# Fitting a minibinder to a GAF domain

How does a small protein grip a surface where exposed backbone, nonpolar side chains and charged groups lie side by side? Each calls for different chemistry, and any polar group taken out of water needs a new partner. Here the surface belongs to a GAF domain-containing protein from Roseobacteraceae, and the binder has 91 residues. All structures and binding effects are model predictions, so experiments might show otherwise.

Target: MHGCDTCRAPKRNLLGIVKRAHEFLEADQVLINDVTSDRQYVLVHIGAPLPPEFAREMPLSHSICQHTVGMGVPLSIENAAAHPLLRDCLAIPDLNIGAYLGLPFGAGFPTLTMSAVSHYPRPWTSQDRACISRAISEIKEDHAAEIAALARQIRRR

Starting binder: SGFFDLFLGADEKSGELLFKIEAYEGVSDEIVEEMAKEVKKKLKKFKDVKISVKVEEGNIVAHIKFKDKKDAYEIAKILKKIVEKYEKLLQ

Predicted structure:
Amino acid sequence: MHGCDTCRAPKRNLLGIVKRAHEFLEADQVLINDVTSDRQYVLVHIGAPLPPEFAREMPLSHSICQHTVGMGVPLSIENAAAHPLLRDCLAIPDLNIGAYLGLPFGAGFPTLTMSAVSHYPRPWTSQDRACISRAISEIKEDHAAEIAALARQIRRR
Amino acid sequence: SGFFDLFLGADEKSGELLFKIEAYEGVSDEIVEEMAKEVKKKLKKFKDVKISVKVEEGNIVAHIKFKDKKDAYEIAKILKKIVEKYEKLLQ
């Protein structure tokens, strides 16, 4: 009955969850980031490549997710160049960000976010927010140990 | 999050922050109006922040022009607590 997952169609792994979100959102990138007091770490990245110097980690000068974590609510930015929180954020020119939709993981993972980036301004819908919210829930339910381990690993390096 | 969707956006024309609380289908107009009154009341404490709270198409929209991002962070925490209160009341 229960207990032999190898005998049926495989569950989505962590990368598969993020890849499905990337496809649904039609975003340039989807990321899971860990935001500490002084840096942002990239735990998972799907889509267009990041510049090599920011592919693993970046200073908070380049972090939009610091606001998502700091507020603890979803952050829907449809035009990053015009957004009042992002006036001095270097992510916009250096990471080519036109739009950003980020959701906090919340309880159990207070420093983690999942976010979508578009290189051009675009709207974000309630279905887009729901897509990321459902992905976060699936990760927390099925992959909590894996995501916690990635966060520990990336910060030690 | 079973009855409401709270998120932060922006009004691109004015450059103001927009906190939105979208009510899901089945939440009464009376509950939304009661929440909006509580939002208005709780946000009056911000003297250096221009805040306008409206109900638009069954959703609560708070337009905020801030000087210090710390105020925006504190406003987000207040709204989150209000939403959590009403989520519990509706269960």

Each trial mutates the working design, the best so far, and is compared with it. Target residues are labelled as such; all others are the binder's.

## The first strand and its neighbours

Q: Asp5 and Glu22, on the binder's first and second strands, form salt bridges with target Arg129. What happens to predicted affinity with Asp5 to Val and Glu22 to Phe?

A: It holds about steady, and the working design stays. Val5 has no lasting contact, and Phe22 only grazes target Ser126 and Arg129. The bridges may be worth little, or shifts elsewhere may offset their loss.

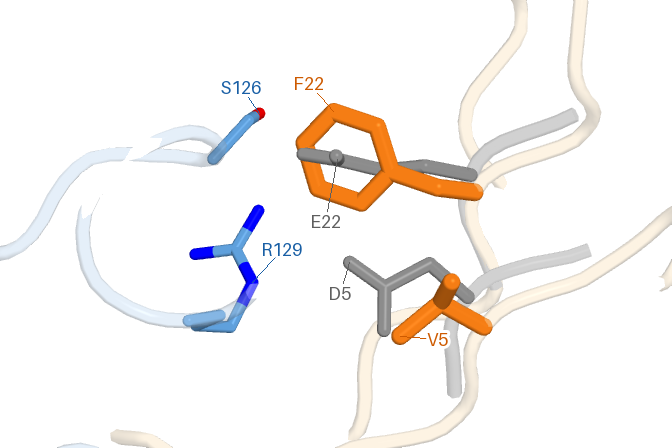
Asp5 to Val and Glu22 to Phe near target Ser126 and Arg129, with old side chains gray, new ones orange and target residues blue. Only one of the repeated predictions is pictured each time, with dashes for its possible hydrogen bonds; the text follows the consensus of the predictions, so the two can differ.

Q: Gly9 brushes target Ser76 and His83. Lys80, on the second helix, lies against target Gly72 and Val73 and hydrogen-bonds to the Gly72 backbone. Are Gly9 to Tyr and Lys80 to Ile deleterious?

A: Yes, predicted binding weakens. Tyr9 rests on target Ser76, which Phe7 leaves. Ile80 keeps the packing but cannot make the hydrogen bond. That loss or crowding by Tyr9 could be responsible.

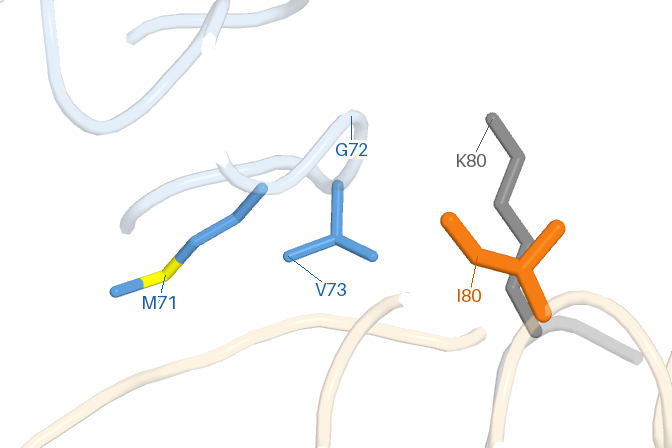
Lys80 to Ile beside target Met71, Gly72 and Val73.

Q: Phe7 covers target Pro74, Ser76 and Arg129. Leu8 contacts target Met71 and Leu75 and pairs its backbone with target Pro74 and Ser76. Leu17 meets target Pro84 and Leu85. Do Phe7 to Lys, Leu8 to Ile and Leu17 to Gln impair binding?

A: Yes, severely, in the model. Lys7 gives up the ring's packing and sits near the like charge of target Arg129. Ile8 adds contact with target Val73 but loses the backbone bond to target Pro74, while Gln17 keeps its neighbours. Poorer packing and pairing along the strand probably contribute.

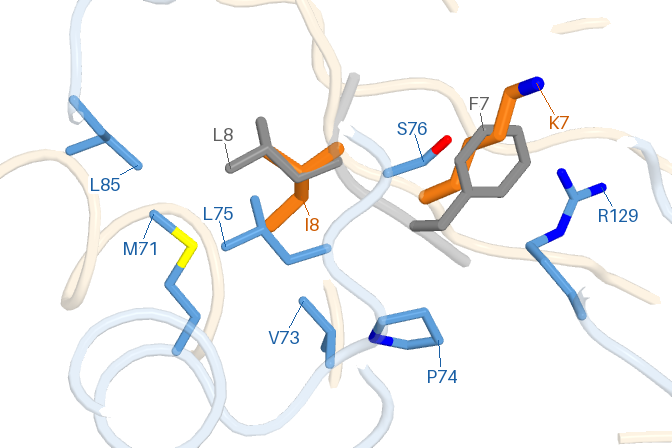
Leu8 to Ile and Phe7 to Lys against target Met71, Val73 to Ser76 and Arg129.

Q: Phe7 and Leu8 have those same contacts, and Ser52, on the third strand, has no steady one. What is the likely effect of Phe7 to Tyr, Leu8 to Ala and Ser52 to Lys?

A: A predicted gain, making this the working design. Tyr7 lies on target Pro74 and Arg129, Ala8 keeps the backbone pairing and target Met71, and Lys52 stays clear. Phe19 now reaches target Met71, and Lys69 hydrogen-bonds to target Gln66. A smaller residue 8 may let the binder settle better, though no mutation is isolated.

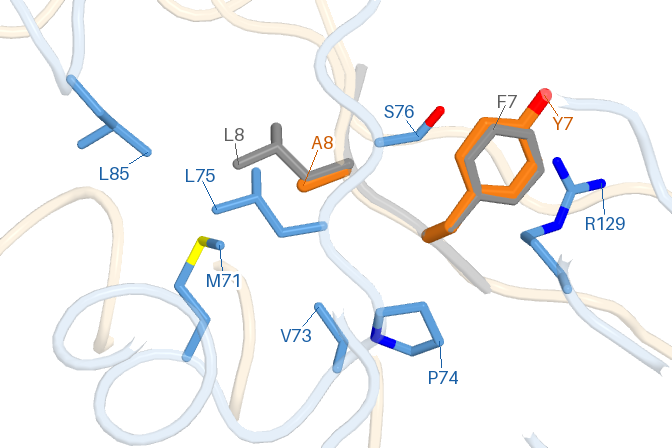
Leu8 to Ala and Phe7 to Tyr against target Met71, Val73 to Ser76 and Arg129.

## Around target Met71 and Arg129

Q: Glu16 grazes target Pro84, Phe19 touches target Met71, and Ala76 sits against target Met71 and Val73. How does predicted affinity respond to Glu16 to Gln, Phe19 to Asn and Ala76 to Asp?

A: It falls. Gln16 changes little, Asn19 loses contact, and Asp76 presses a carboxylate against the same nonpolar pair. Stripping water from that charge is a plausible cost.

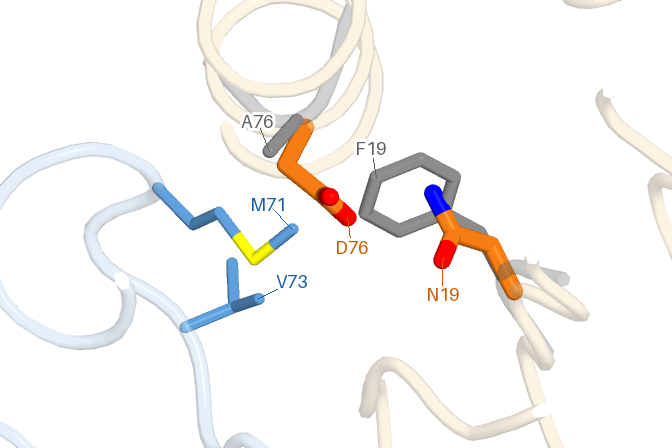
Ala76 to Asp and Phe19 to Asn by target Met71 and Val73.

Q: Ser1 makes no steady contact, and Asp5 pairs with target Arg129. Are Ser1 to Pro and Asp5 to Glu deleterious?

A: No, they are predicted to be neutral and are not kept. Pro1 stays clear, while Glu5 retains the salt bridge and also lies along the arginine. Either acid length appears to fit.

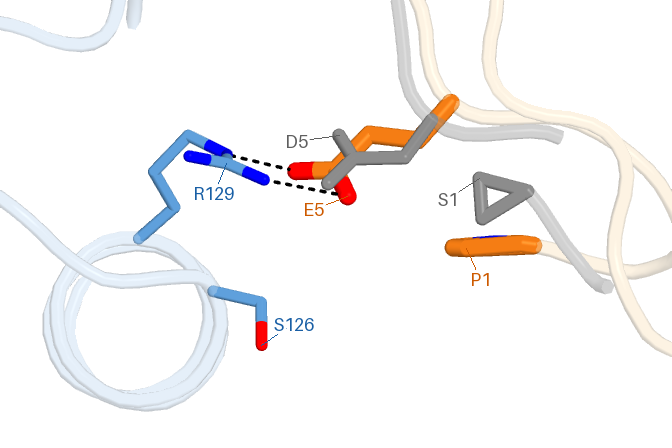
Asp5 to Glu and Ser1 to Pro, with target Ser126 and Arg129.

Q: Asp5 has its salt bridge, Ala72 skims target Met71, and Lys77 skims target Gly70 and Met71. Do Asp5 to Arg, Ala72 to Gln and Lys77 to Glu impair binding?

A: Yes, modelled binding suffers greatly. Arg5 only brushes target Ser126, Gln72 presses on target Met71, and Glu77 loses touch. The binder shifts, breaking the hydrogen bonds of Lys69 and Lys80. Since Val5 was tolerated, repulsion from target Arg129 or added bulk at position 72 seems likelier than the missing bridge alone.

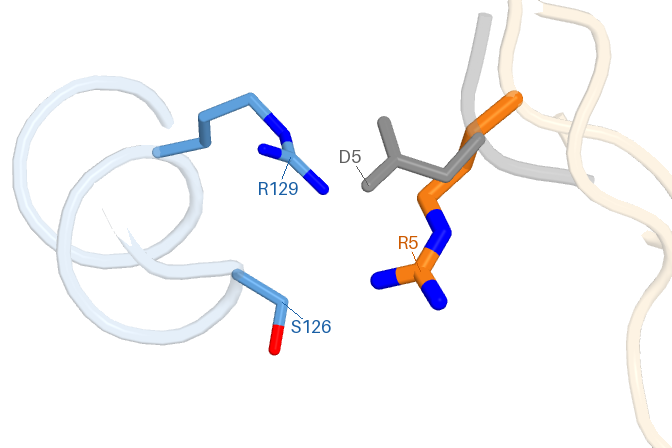
Asp5 to Arg near target Ser126 and Arg129.

Q: Asp5 faces target Arg129, and Ala76 faces target Met71 and Val73. What is the likely effect of Asp5 to His and Ala76 to Trp?

A: A large predicted loss. The model finds no convincing placement for the binder, so there are no new contacts to read. An indole probably cannot fit where a methyl group already meets the target, although His5 may contribute.

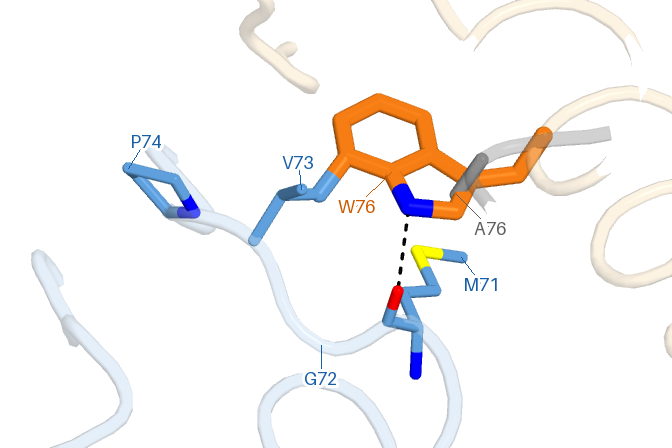
Ala76 to Trp with target Met71, Gly72, Val73 and Pro74.

## The faces of target Pro74 and His67

Q: Tyr7 rests on target Pro74 and Arg129, while Lys42, on the first helix, has no steady contact. What happens to predicted affinity with Tyr7 to Phe and Lys42 to Glu?

A: It barely moves, and the working design stands. Phe7 keeps that packing and adds target Ser76; Glu42 stays clear. The hydroxyl looks dispensable, suggesting that Tyr7 did not drive the earlier gain.

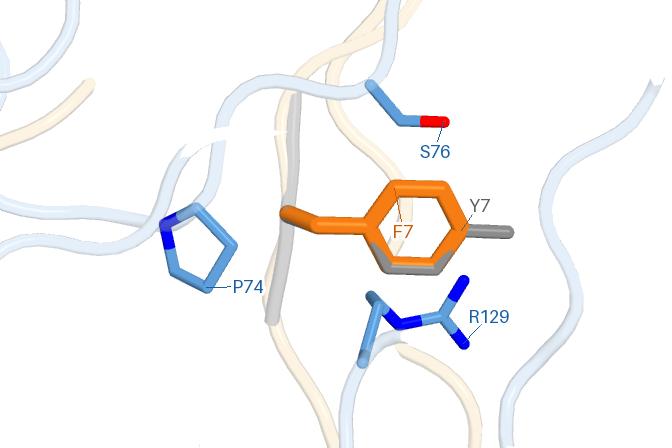
Tyr7 to Phe by target Pro74, Ser76 and Arg129.

Q: Tyr7 has the same partners, Phe19 meets target Met71, and Ala36 has no lasting contact. Are Tyr7 to Arg, Phe19 to Tyr and Ala36 to Lys deleterious?

A: No, they are computed to be neutral and are set aside. Tyr19 retains its contact and Lys36 makes none. Arg7 lies on target Pro74 and Arg129 despite the like charge. Its flat guanidinium may stand in for a ring, supplying packing that Lys7 lacked.

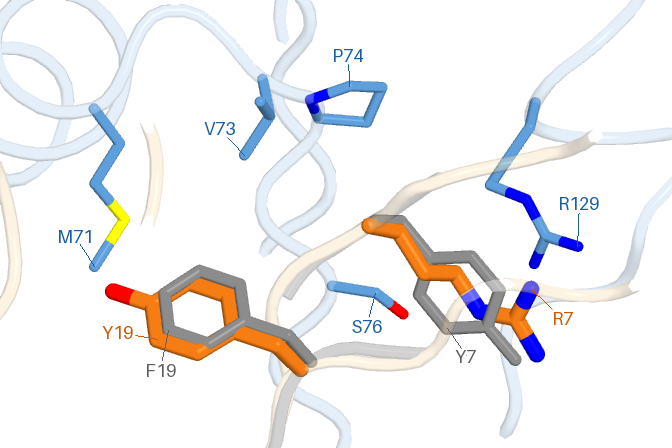
Tyr7 to Arg and Phe19 to Tyr by target Met71, Pro74 and Arg129.

Q: Tyr7 covers target Pro74 and Arg129. Tyr73, on the second helix, lies across target His67, Gly70 and Met71 and hydrogen-bonds to the histidine. Do Tyr7 to Trp and Tyr73 to Gln impair binding?

A: Yes, predicted binding is impaired. Trp7 keeps its partners and adds target Ser76, but Gln73 loses target His67 altogether. Given the tolerance seen at position 7, Gln73 is the stronger suspect.

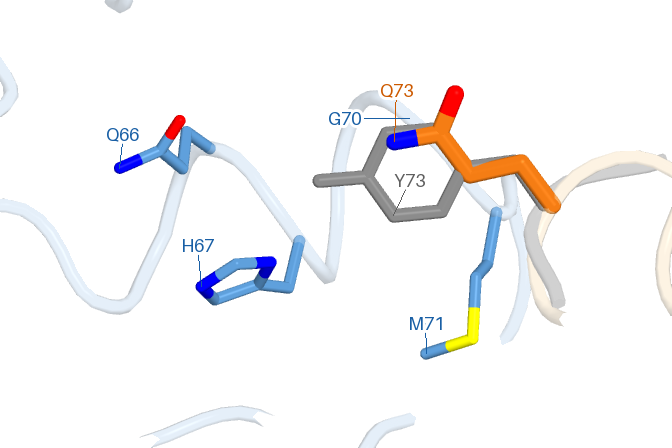
Tyr73 to Gln beside target Gln66, His67, Gly70 and Met71.

## The second strand and nearby loops

Q: Leu17 lightly touches target His83, Pro84 and Leu85, and Phe66, in a loop, sits on the latter two. What is the likely effect of Leu17 to Pro and Phe66 to Met?

A: A loss in predicted binding. Pro17 meets target Pro84, but Met66 makes no steady contact. Losing the ring may uncover this nonpolar patch, and proline, lacking a backbone NH, may disturb the strand.

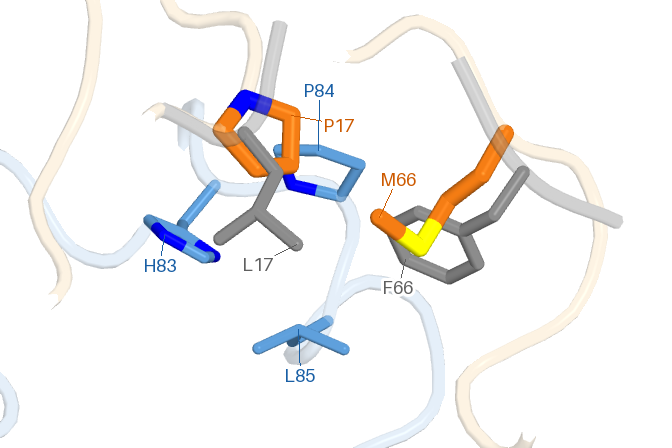
Phe66 to Met and Leu17 to Pro by target His83, Pro84 and Leu85.

Q: Gly2 has no lasting contact, and Phe19 leans on target Met71. What happens to predicted affinity with Gly2 to Lys and Phe19 to Leu?

A: It rises, and both mutations enter the working design. Lys2 stays clear, Leu19 only grazes target Val73, and Ala8 reaches target Leu75. That last contact also appeared in trials without a gain, so the contacts do not explain this result.

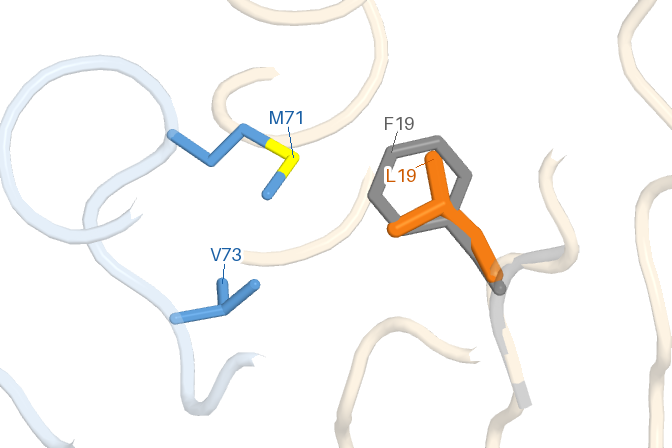
Phe19 to Leu near target Met71 and Val73.

## The second helix and the edges of the site

Q: Gly9 skims target Ser76 and His83, Gly15 skims target Pro84 and Arg87, and Tyr73 spans target His67, Gly70 and Met71. Are Gly9 to His, Gly15 to Met and Tyr73 to Ser deleterious?

A: Yes, strongly so in the prediction. His9 meets target Glu78, Met15 meets target Pro84, and Ser73 makes only a hydrogen bond to the target Gly70 backbone. New backbone bonds form elsewhere, but Phe66 leaves target Pro84 and Lys69 leaves target Gln66. Losing the tyrosine ring probably hurts, and replacing the glycines may add strain.

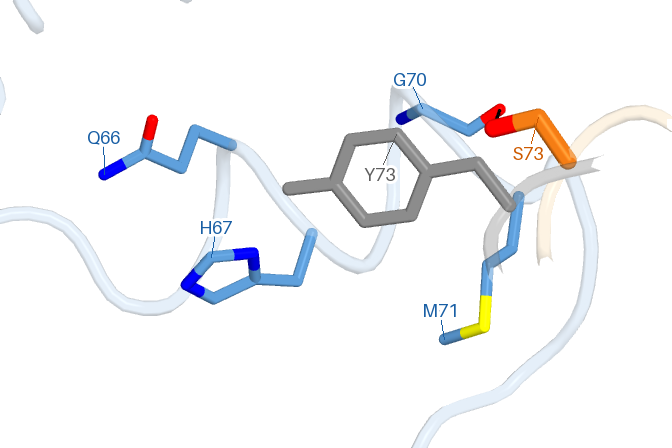
Tyr73 to Ser beside target Gln66, His67, Gly70 and Met71.

Q: Leu6 contacts target Val73, Glu12 brushes target Glu78 and Asn79, and Ala72 brushes target Met71. Do Leu6 to Phe, Glu12 to Pro and Ala72 to Gly impair binding?

A: Yes, modelled binding drops. Phe6 and Gly72 keep their partners, while Pro12 loses touch. Glu22 loses its salt bridge, and Phe66 leaves target Pro84. The larger ring may nudge the binder, or glycine may loosen the helix.

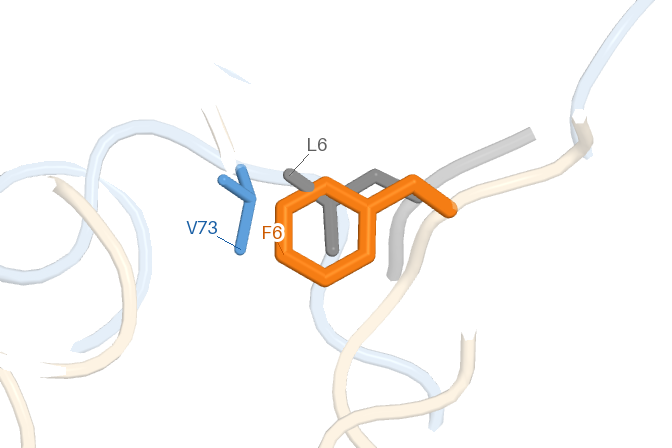
Leu6 to Phe against target Val73.

Q: Leu17 grazes target His83, Pro84 and Leu85, and Ala72 grazes target Met71. What is the likely effect of Leu17 to Glu and Ala72 to Arg?

A: A steep predicted loss. Glu17 lies on target Pro84, Arg72 reaches target Met71 and Leu85, and Phe66 loses its hold on the target. Charged groups apparently replace an aromatic ring on a nonpolar surface, a poor exchange.

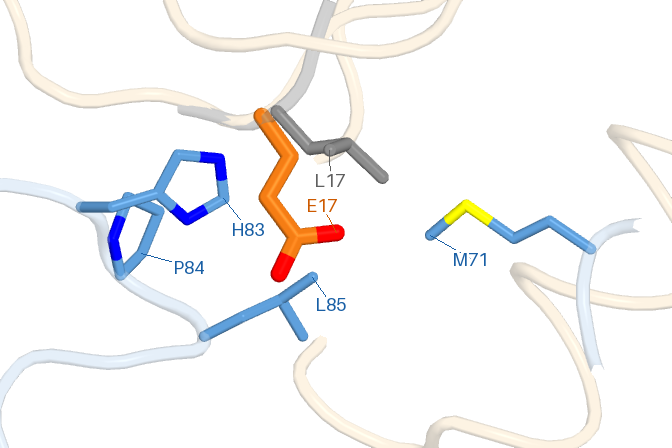
Leu17 to Glu near target Met71, His83, Pro84 and Leu85.

Q: Glu12 skims target Glu78 and Asn79. Tyr73 hydrogen-bonds to target His67, and Lys80 to the target Gly72 backbone. How does predicted affinity respond to Glu12 to Asp, Tyr73 to Phe and Lys80 to His?

A: It falls. Asp12 loses contact. Phe73 retains the ring's packing and His80 still touches target Val73, but neither makes its predecessor's hydrogen bond. These bonds probably matter, though their shares cannot be separated.

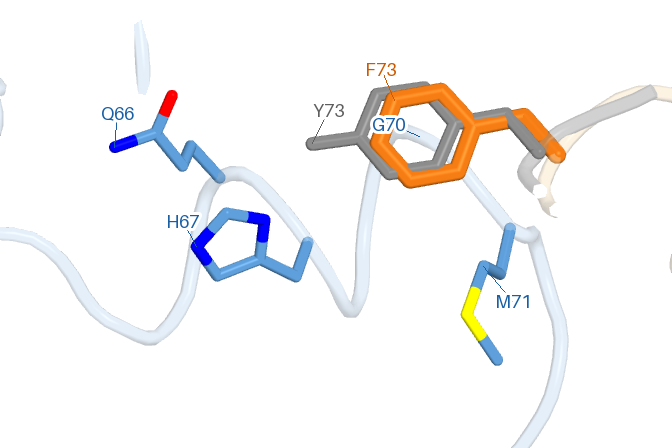
Tyr73 to Phe beside target Gln66, His67, Gly70 and Met71.

## What this target wants

The best design carries Gly2 to Lys, Phe7 to Tyr, Leu8 to Ala, Phe19 to Leu and Ser52 to Lys. It is predicted to bind far better than the start, with a confidently modelled interface.

Final binder: SKFFDLYAGADEKSGELLLKIEAYEGVSDEIVEEMAKEVKKKLKKFKDVKIKVKVEEGNIVAHIKFKDKKDAYEIAKILKKIVEKYEKLLQ

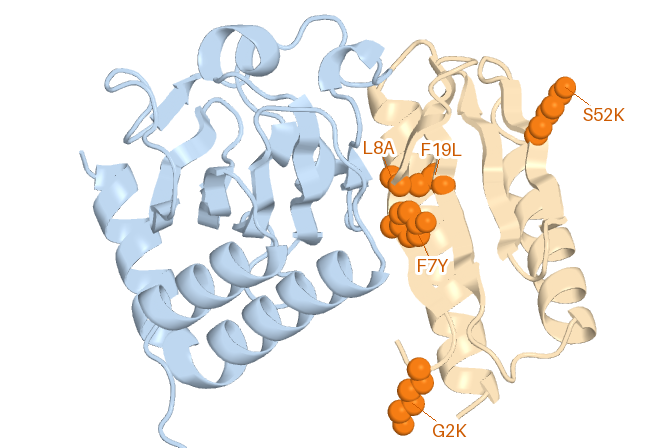
The final complex, with the target pale blue, the binder pale orange and side chains that differ from the start as orange spheres.

The predictions favor a first strand that pairs with the backbone of target Pro74 and Ser76 through a small residue 8. Leu6 covers target Val73, and position 7 suits a flat side chain over target Pro74 and Arg129. Acids at positions 5 and 22 complement that arginine but appear replaceable.

Along the second helix, they favor Tyr73 for both packing and hydrogen bonding at target His67, with Lys69 reaching target Gln66 and Lys80 the target Gly72 backbone. Nearby, Phe66 covers target Pro84 and Leu85.

Although mutations were tested in groups, the predictions argue for keeping Gly9, Leu17, Ala72 and Ala76. They disfavor bulk or charge against target Met71 and Val73, charge against target Pro84 and Leu85, and swaps that preserve packing while giving up the helix's hydrogen bonds.